The target is the bacterial molybdopterin synthase sulfur carrier subunit.

Target sequence: MKITVRLFASYREIVGQTRLDVEVPEGATAGDLLRMFVERYPRLGDLAGGTLLAVNRDYAGAETQLRESDEVAFVPPVSGGAGG

Starting nanobody, numbered sequentially along its chain: EVQLVESGGGVVQPGGSLRLSCAASKDTFRLYDMYWYRQAAGIERELIASITASGKINYVDSVKGRFTISRDNSENTMYLQMNSLRAEDTGLYYCARRDNNIFDTDGRPPPRIWYWGQGTLVTVSS

Predicted starting complex, target first:
Amino acid sequence: MKITVRLFASYREIVGQTRLDVEVPEGATAGDLLRMFVERYPRLGDLAGGTLLAVNRDYAGAETQLRESDEVAFVPPVSGGAGG
Amino acid sequence: EVQLVESGGGVVQPGGSLRLSCAASKDTFRLYDMYWYRQAAGIERELIASITASGKINYVDSVKGRFTISRDNSENTMYLQMNSLRAEDTGLYYCARRDNNIFDTDGRPPPRIWYWGQGTLVTVSS
């Protein structure tokens, strides 16, 4: 299934994009998606523990199952989370 | 870190069987497509089998009907059952993980990132 990821602040700087489309297997969760990004972009590792997840502009727990065409945002816990 | 460790290689006679395992260090294993490659001495590494995260399987012609790829997501492990082995199957066998497809806003595929194991040696000889 295809998921849109929105990236802000330090996440945008590390990944180099404001928005990406990502193919994930059916049954993937919002937390799974974040872990996939940390494995691809290791500099995100320092931010991951404090990251808030939003699905379709609503804050969501890491166990929230994703659906086709969902929009997921990785949000720093406070204004302007530190890079790397 | 992402680590892949192959095991199960050894020496076997023509017509024999071996089962290879590829253990992944991360429980995100279930989210990724997985691949078996092999490399004979003096030859470039070649794909021989793949299995997607959803379980779709592909083989190259030279191994169809003799090799079976499978995965156990609860054990974070991929397998390759090799039957009817031939001398030409001798080589280093590698498992690999490719990152999921990611596209920028223009729909272009990004550079692929691959993770490789160290390889396990399979020798088919009399």

All structures and binding effects described here come from computed models of the complex, not from measurements.

## Mutant 1

What happens with L to I at position 31 and F to K at position 103? The binder's L31, in CDR1, rests on target P25, D32 and M36. Its F103, in CDR3, lies against target E23 and pairs backbones with D21.

Predicted binding is far weaker, so the starting design remains the incumbent. The mutant cannot be placed reliably on the target, leaving no contacts to explain the loss.

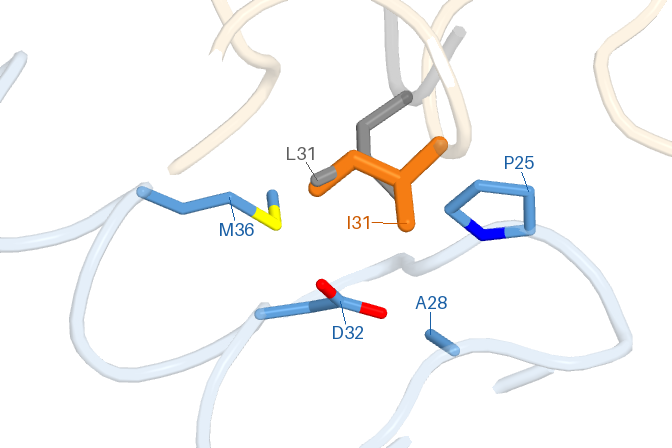
L to I at position 31, with the old side chain gray, the new one orange and target P25, A28, D32 and M36 blue. Only one of the repeated predictions is pictured each time, with dashes for its possible hydrogen bonds; some don't hold up in repeat predictions, and the text doesn't count them.

## Mutant 2

The binder's I102 sits against target L20, V22 and R40. What does I to E at position 102 do?

The swap is predicted to weaken binding and is dropped. No dependable binding arrangement emerges, probably because a carboxylate is costly to bury against a largely nonpolar patch.

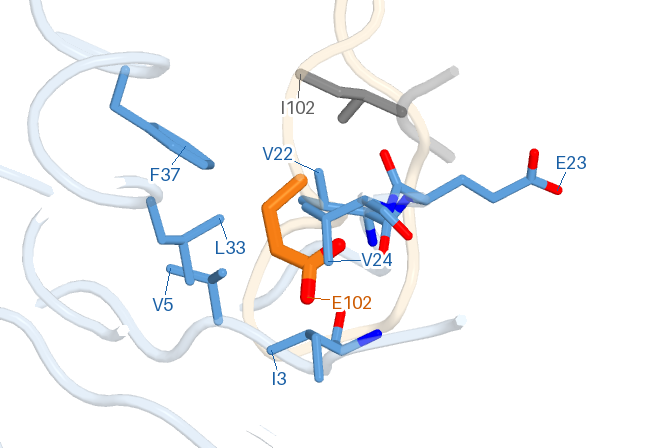
I to E at position 102, overlaid on the incumbent's pose, near target V22, V24, L33 and F37.

## Mutant 3

How does N to A at position 100 combine with F to K at position 103? N100 touches target M36 and hydrogen-bonds to the E23 backbone, while F103 contacts target D21 and E23.

The modelled interface improves, making this the incumbent. A100 still touches M36, K103 keeps the backbone bond to D21, and binder D99 and I102 gain packing on target R40 and F37, respectively. The loop may settle more closely, though neither swap can be credited alone.

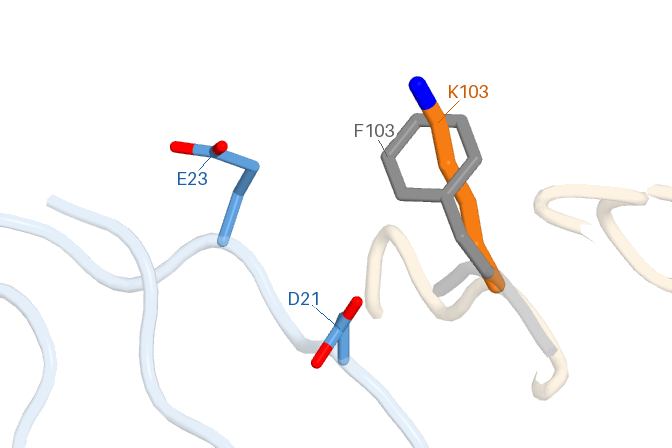
F to K at position 103, beside target D21 and E23.

## Mutant 4

What follows from Y to F at position 32 and P to D at position 111? Y32 leans on target M36 and hydrogen-bonds to E39, and the P111 backbone bonds to target R40.

The modelled interaction gets much weaker, and the incumbent stays. Both new residues only graze their partners, while binder A100 and I113 lose their packing. Removing the tyrosine hydroxyl and the proline's rigidity may together loosen the hold on the target helix.

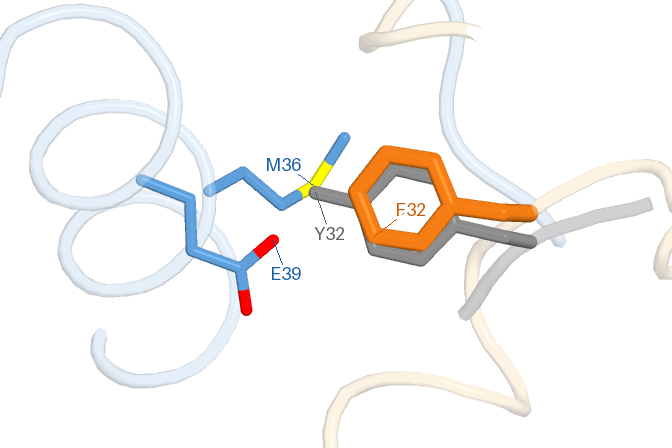
Y to F at position 32, with target M36 and E39.

## Mutant 5

In CDR3, P110 only brushes target R40 and Y41. What comes of P to L at position 110?

This mutant is predicted to bind far more tightly and becomes the incumbent. L110 lightly touches target L20, R40 and Y41, and binder Y115 gains a hydrogen bond to the target's E39 backbone. Binder D99 loses its salt bridge and packing with R40, and A100 its packing on M36. These contacts hardly explain so large a gain; perhaps removing proline lets the loop sit better.

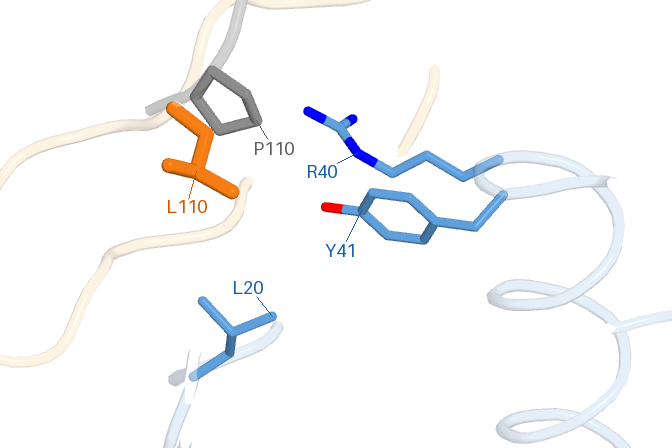
P to L at position 110, near target L20, R40 and Y41.

## Mutant 6

What about K to H at position 103, T to D at position 105 and R to Q at position 112? K103 pairs backbones with target D21, T105 rests on target R19, and R112 has no lasting contact.

The predicted effect is positive, and all three swaps enter the incumbent. Their contacts are unchanged. D105 may complement the positive charge of R19, although no salt bridge appears and the gain belongs to the group.

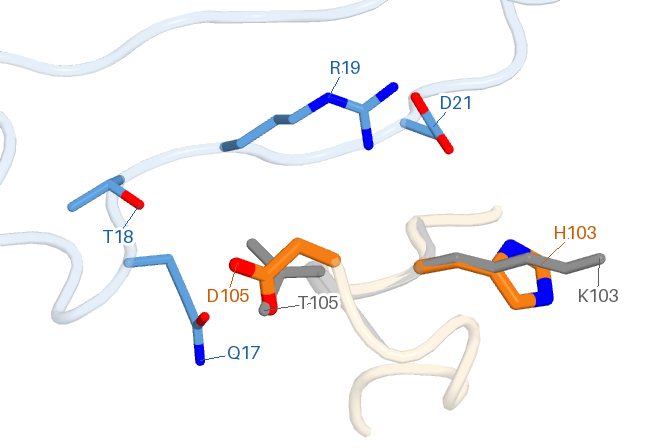
T to D at position 105 and K to H at position 103, with target Q17, T18, R19 and D21.

## Mutant 7

The binder's Y115 hydrogen-bonds to the backbone of target E39. How does Y to Q at position 115 fare?

Predicted binding is about the same, so the incumbent keeps Y115. Q115 makes no stable contact, suggesting that this hydrogen bond contributes little.

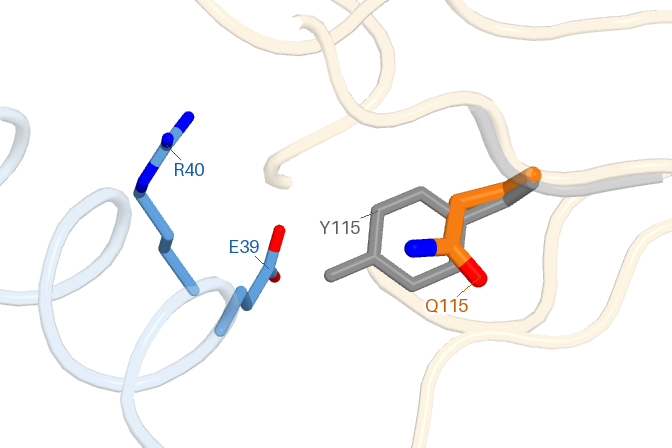
Y to Q at position 115, near target E39 and R40.

## Mutant 8

What results from T to G at position 28, R to Y at position 97 and Y to R at position 115? All three old residues engage target E39: R97 by a salt bridge, the others by hydrogen bonds. T28 also lies against target R35 and E39.

The modelled interface deteriorates sharply, and the swaps are discarded. Y97 hydrogen-bonds to E39 and R115 forms a salt bridge with it, but G28 scarcely reaches R35. Binder D27 loses its salt bridge to R35, and Y32 its hold on M36 and E39. The new contacts apparently cannot compensate for a loosened CDR1.

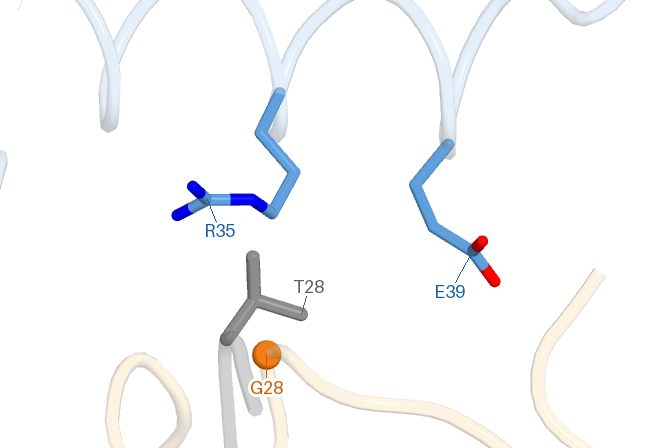
T to G at position 28, with target R35 and E39.

## Mutant 9

How do N to K at position 101, H to E at position 103 and Y to N at position 115 play out? N101 and H103 pair backbones with target E23 and D21, and Y115 bonds to target E39.

The predicted effect is roughly neutral, and the incumbent stands. Both backbone pairings survive, although E103 puts a like charge near D21 and several E39 contacts disappear. Main-chain bonding probably explains why positions 101 and 103 accept such different side chains.

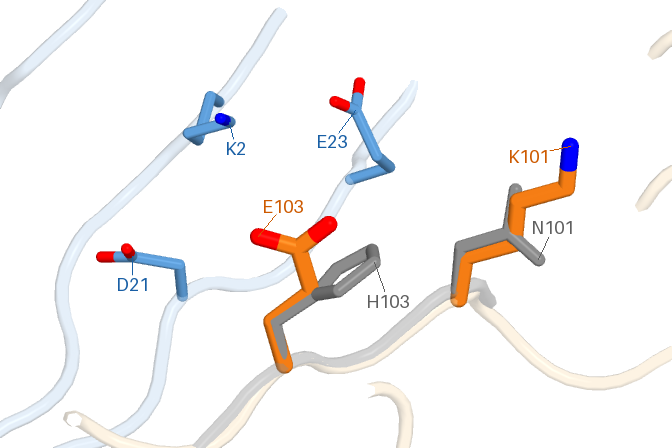
N to K at position 101 and H to E at position 103, with target K2, D21 and E23.

## Mutant 10

In CDR2, A53 touches target P25, while Y115 in CDR3 bonds to target E39. What do A to L at position 53 and Y to T at position 115 bring?

The pair is predicted to weaken binding and is not kept. L53 still meets P25, but T115 and the binder's framework residue V2 lose touch with E39. Since other swaps at 115 are tolerated, leucine's bulk is the likelier cause, though it is not tested alone.

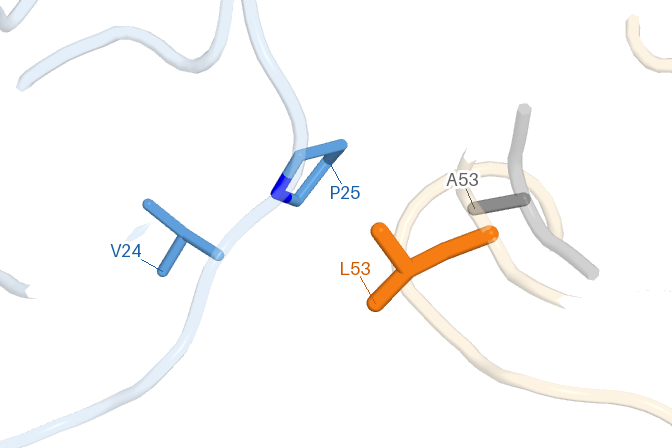
A to L at position 53, beside target V24 and P25.

## Mutant 11

What is the effect of R to H at position 97 with A to W at position 100? R97 forms a salt bridge with target E39, and A100 skims target V22, E23, M36 and R40.

The predicted effect is strongly negative, leaving the incumbent in place. W100 packs broadly, including on target V22, P25, L33 and M36, but H97 and binder T28 both let go of E39. The large ring may displace neighbouring loops, the lost salt bridge may be costly, or both.

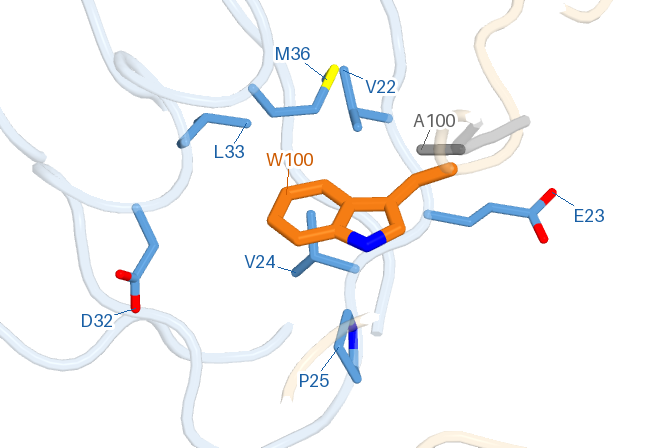
A to W at position 100, among target V22, V24, P25, D32, L33 and M36.

## Mutant 12

The binder's D105 rests against target R19. What does D to S at position 105 change?

The modelled interaction stays about as strong, and D105 is retained. Serine makes only glancing contact with R19, so neither close packing nor negative charge seems essential here.

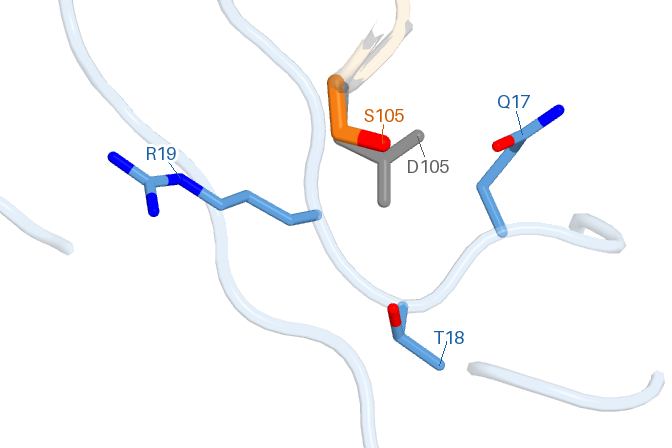
D to S at position 105, with target Q17, T18 and R19.

## Mutant 13

H103 holds target D21 through its backbone. Where does H to Y at position 103 lead?

Predicted binding hardly shifts, and the incumbent remains. Y103 keeps the backbone bond and adds packing and a hydrogen bond to target E23. That bond may merely replace one with water.

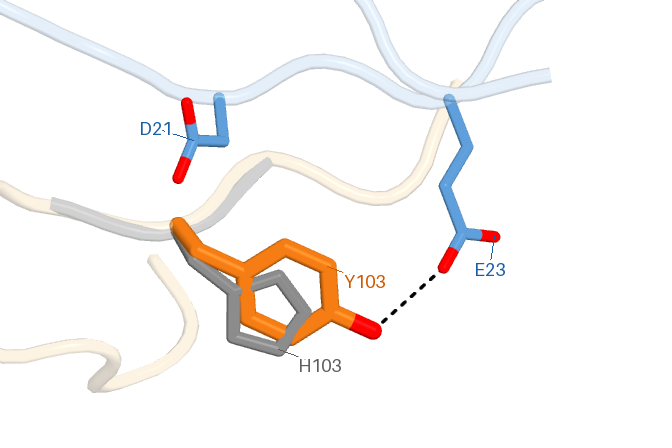
H to Y at position 103, beside target D21 and E23.

## Mutant 14

What if N to P at position 101 joins H to Y at position 103 and D to S at position 105? The old residues contact target E23, D21 and R19, respectively.

The modelled interface is about as good as before, and nothing is carried forward. Both backbone pairings persist, Y103 lies against E23, and S105 eases off R19. Proline has no amide hydrogen, so position 101 presumably bonds through its carbonyl.

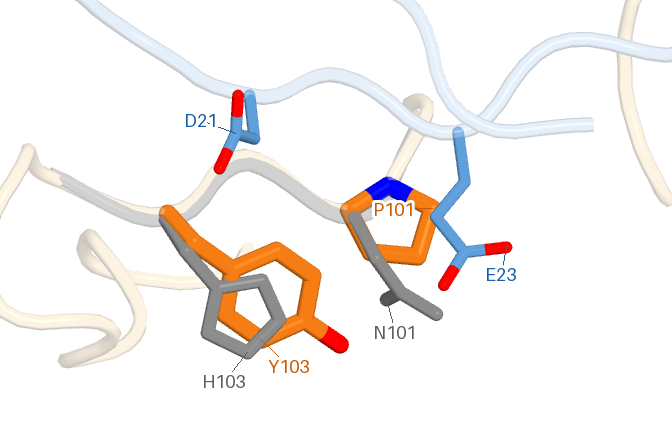
N to P at position 101 and H to Y at position 103, with target D21 and E23.

## Mutant 15

How does the binder respond to N to L at position 101 and L to I at position 110? N101 touches and pairs backbones with target E23, and the incumbent's L110 nestles against target L20.

It is predicted to bind more weakly, so the incumbent holds. L101 preserves the E23 contacts, while I110 only brushes target Q17, L20 and R40. Given the tolerance at 101, isoleucine's branching near the backbone is the more plausible cause, though unproven.

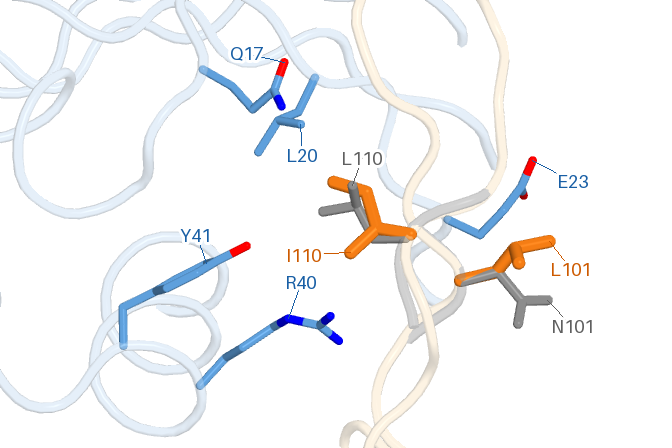
N to L at position 101 and L to I at position 110, near target Q17, L20, E23 and R40.

## Mutant 16

L110 meets target L20, and Y115 bonds to target E39. What happens with L to N at position 110 and Y to P at position 115?

The modelled interaction gets far weaker, and neither swap is kept. Both contacts vanish, and binder P111 and I113 lose their hold on target R40. A polar residue at 110 and a proline at 115 may together reshape this end of CDR3.

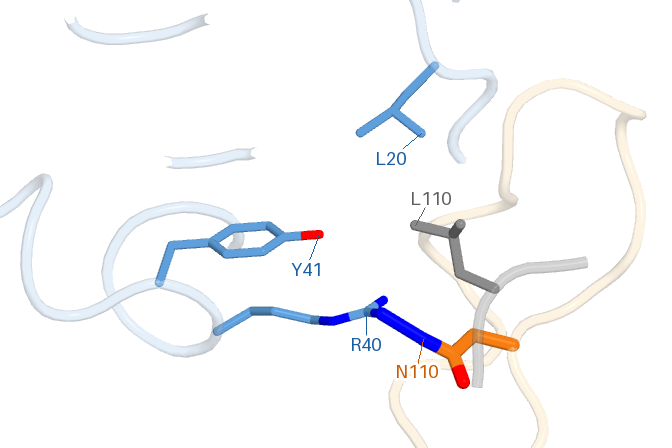
L to N at position 110, with target L20, R40 and Y41.

## What the predictions favor

Mutant 6 ranks best and is predicted to bind far more tightly than the start. It carries A100, H103, D105, L110 and Q112.

Its sequence: EVQLVESGGGVVQPGGSLRLSCAASKDTFRLYDMYWYRQAAGIERELIASITASGKINYVDSVKGRFTISRDNSENTMYLQMNSLRAEDTGLYYCARRDANIHDDDGRPLPQIWYWGQGTLVTVSS

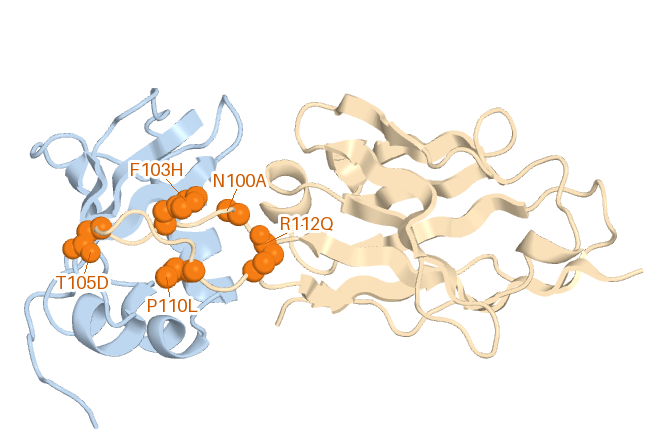
The final complex, with the target pale blue, the binder pale orange and side chains that differ from the start as orange spheres.

Along the target helix, the predictions favor a mix of packing and polar pairing. Binder T28, Y32 and R97 surround target E39, while D27 and R30 form salt bridges with target R35 and D32. Binder L31 covers target P25 and M36, and P111 and I113 hold target R40. Support for these residues comes from contacts and combined swaps, so their individual worth is uncertain.

Beside the target strand, the models favor hydrophobic side chains: isoleucine at binder position 102 against target L20 and V22, and leucine at 110 against L20. Binder positions 101 and 103 pair through their backbones and accept varied side chains, and 105 and 115 also allow some latitude.

The predictions argue against a negative charge at 102 and proline at 110. Less directly, they disfavor bulk at 53 or 100, isoleucine or asparagine at 110, proline at 115, and giving up the bonds that T28, Y32 and R97 make around target E39 for extra contacts elsewhere.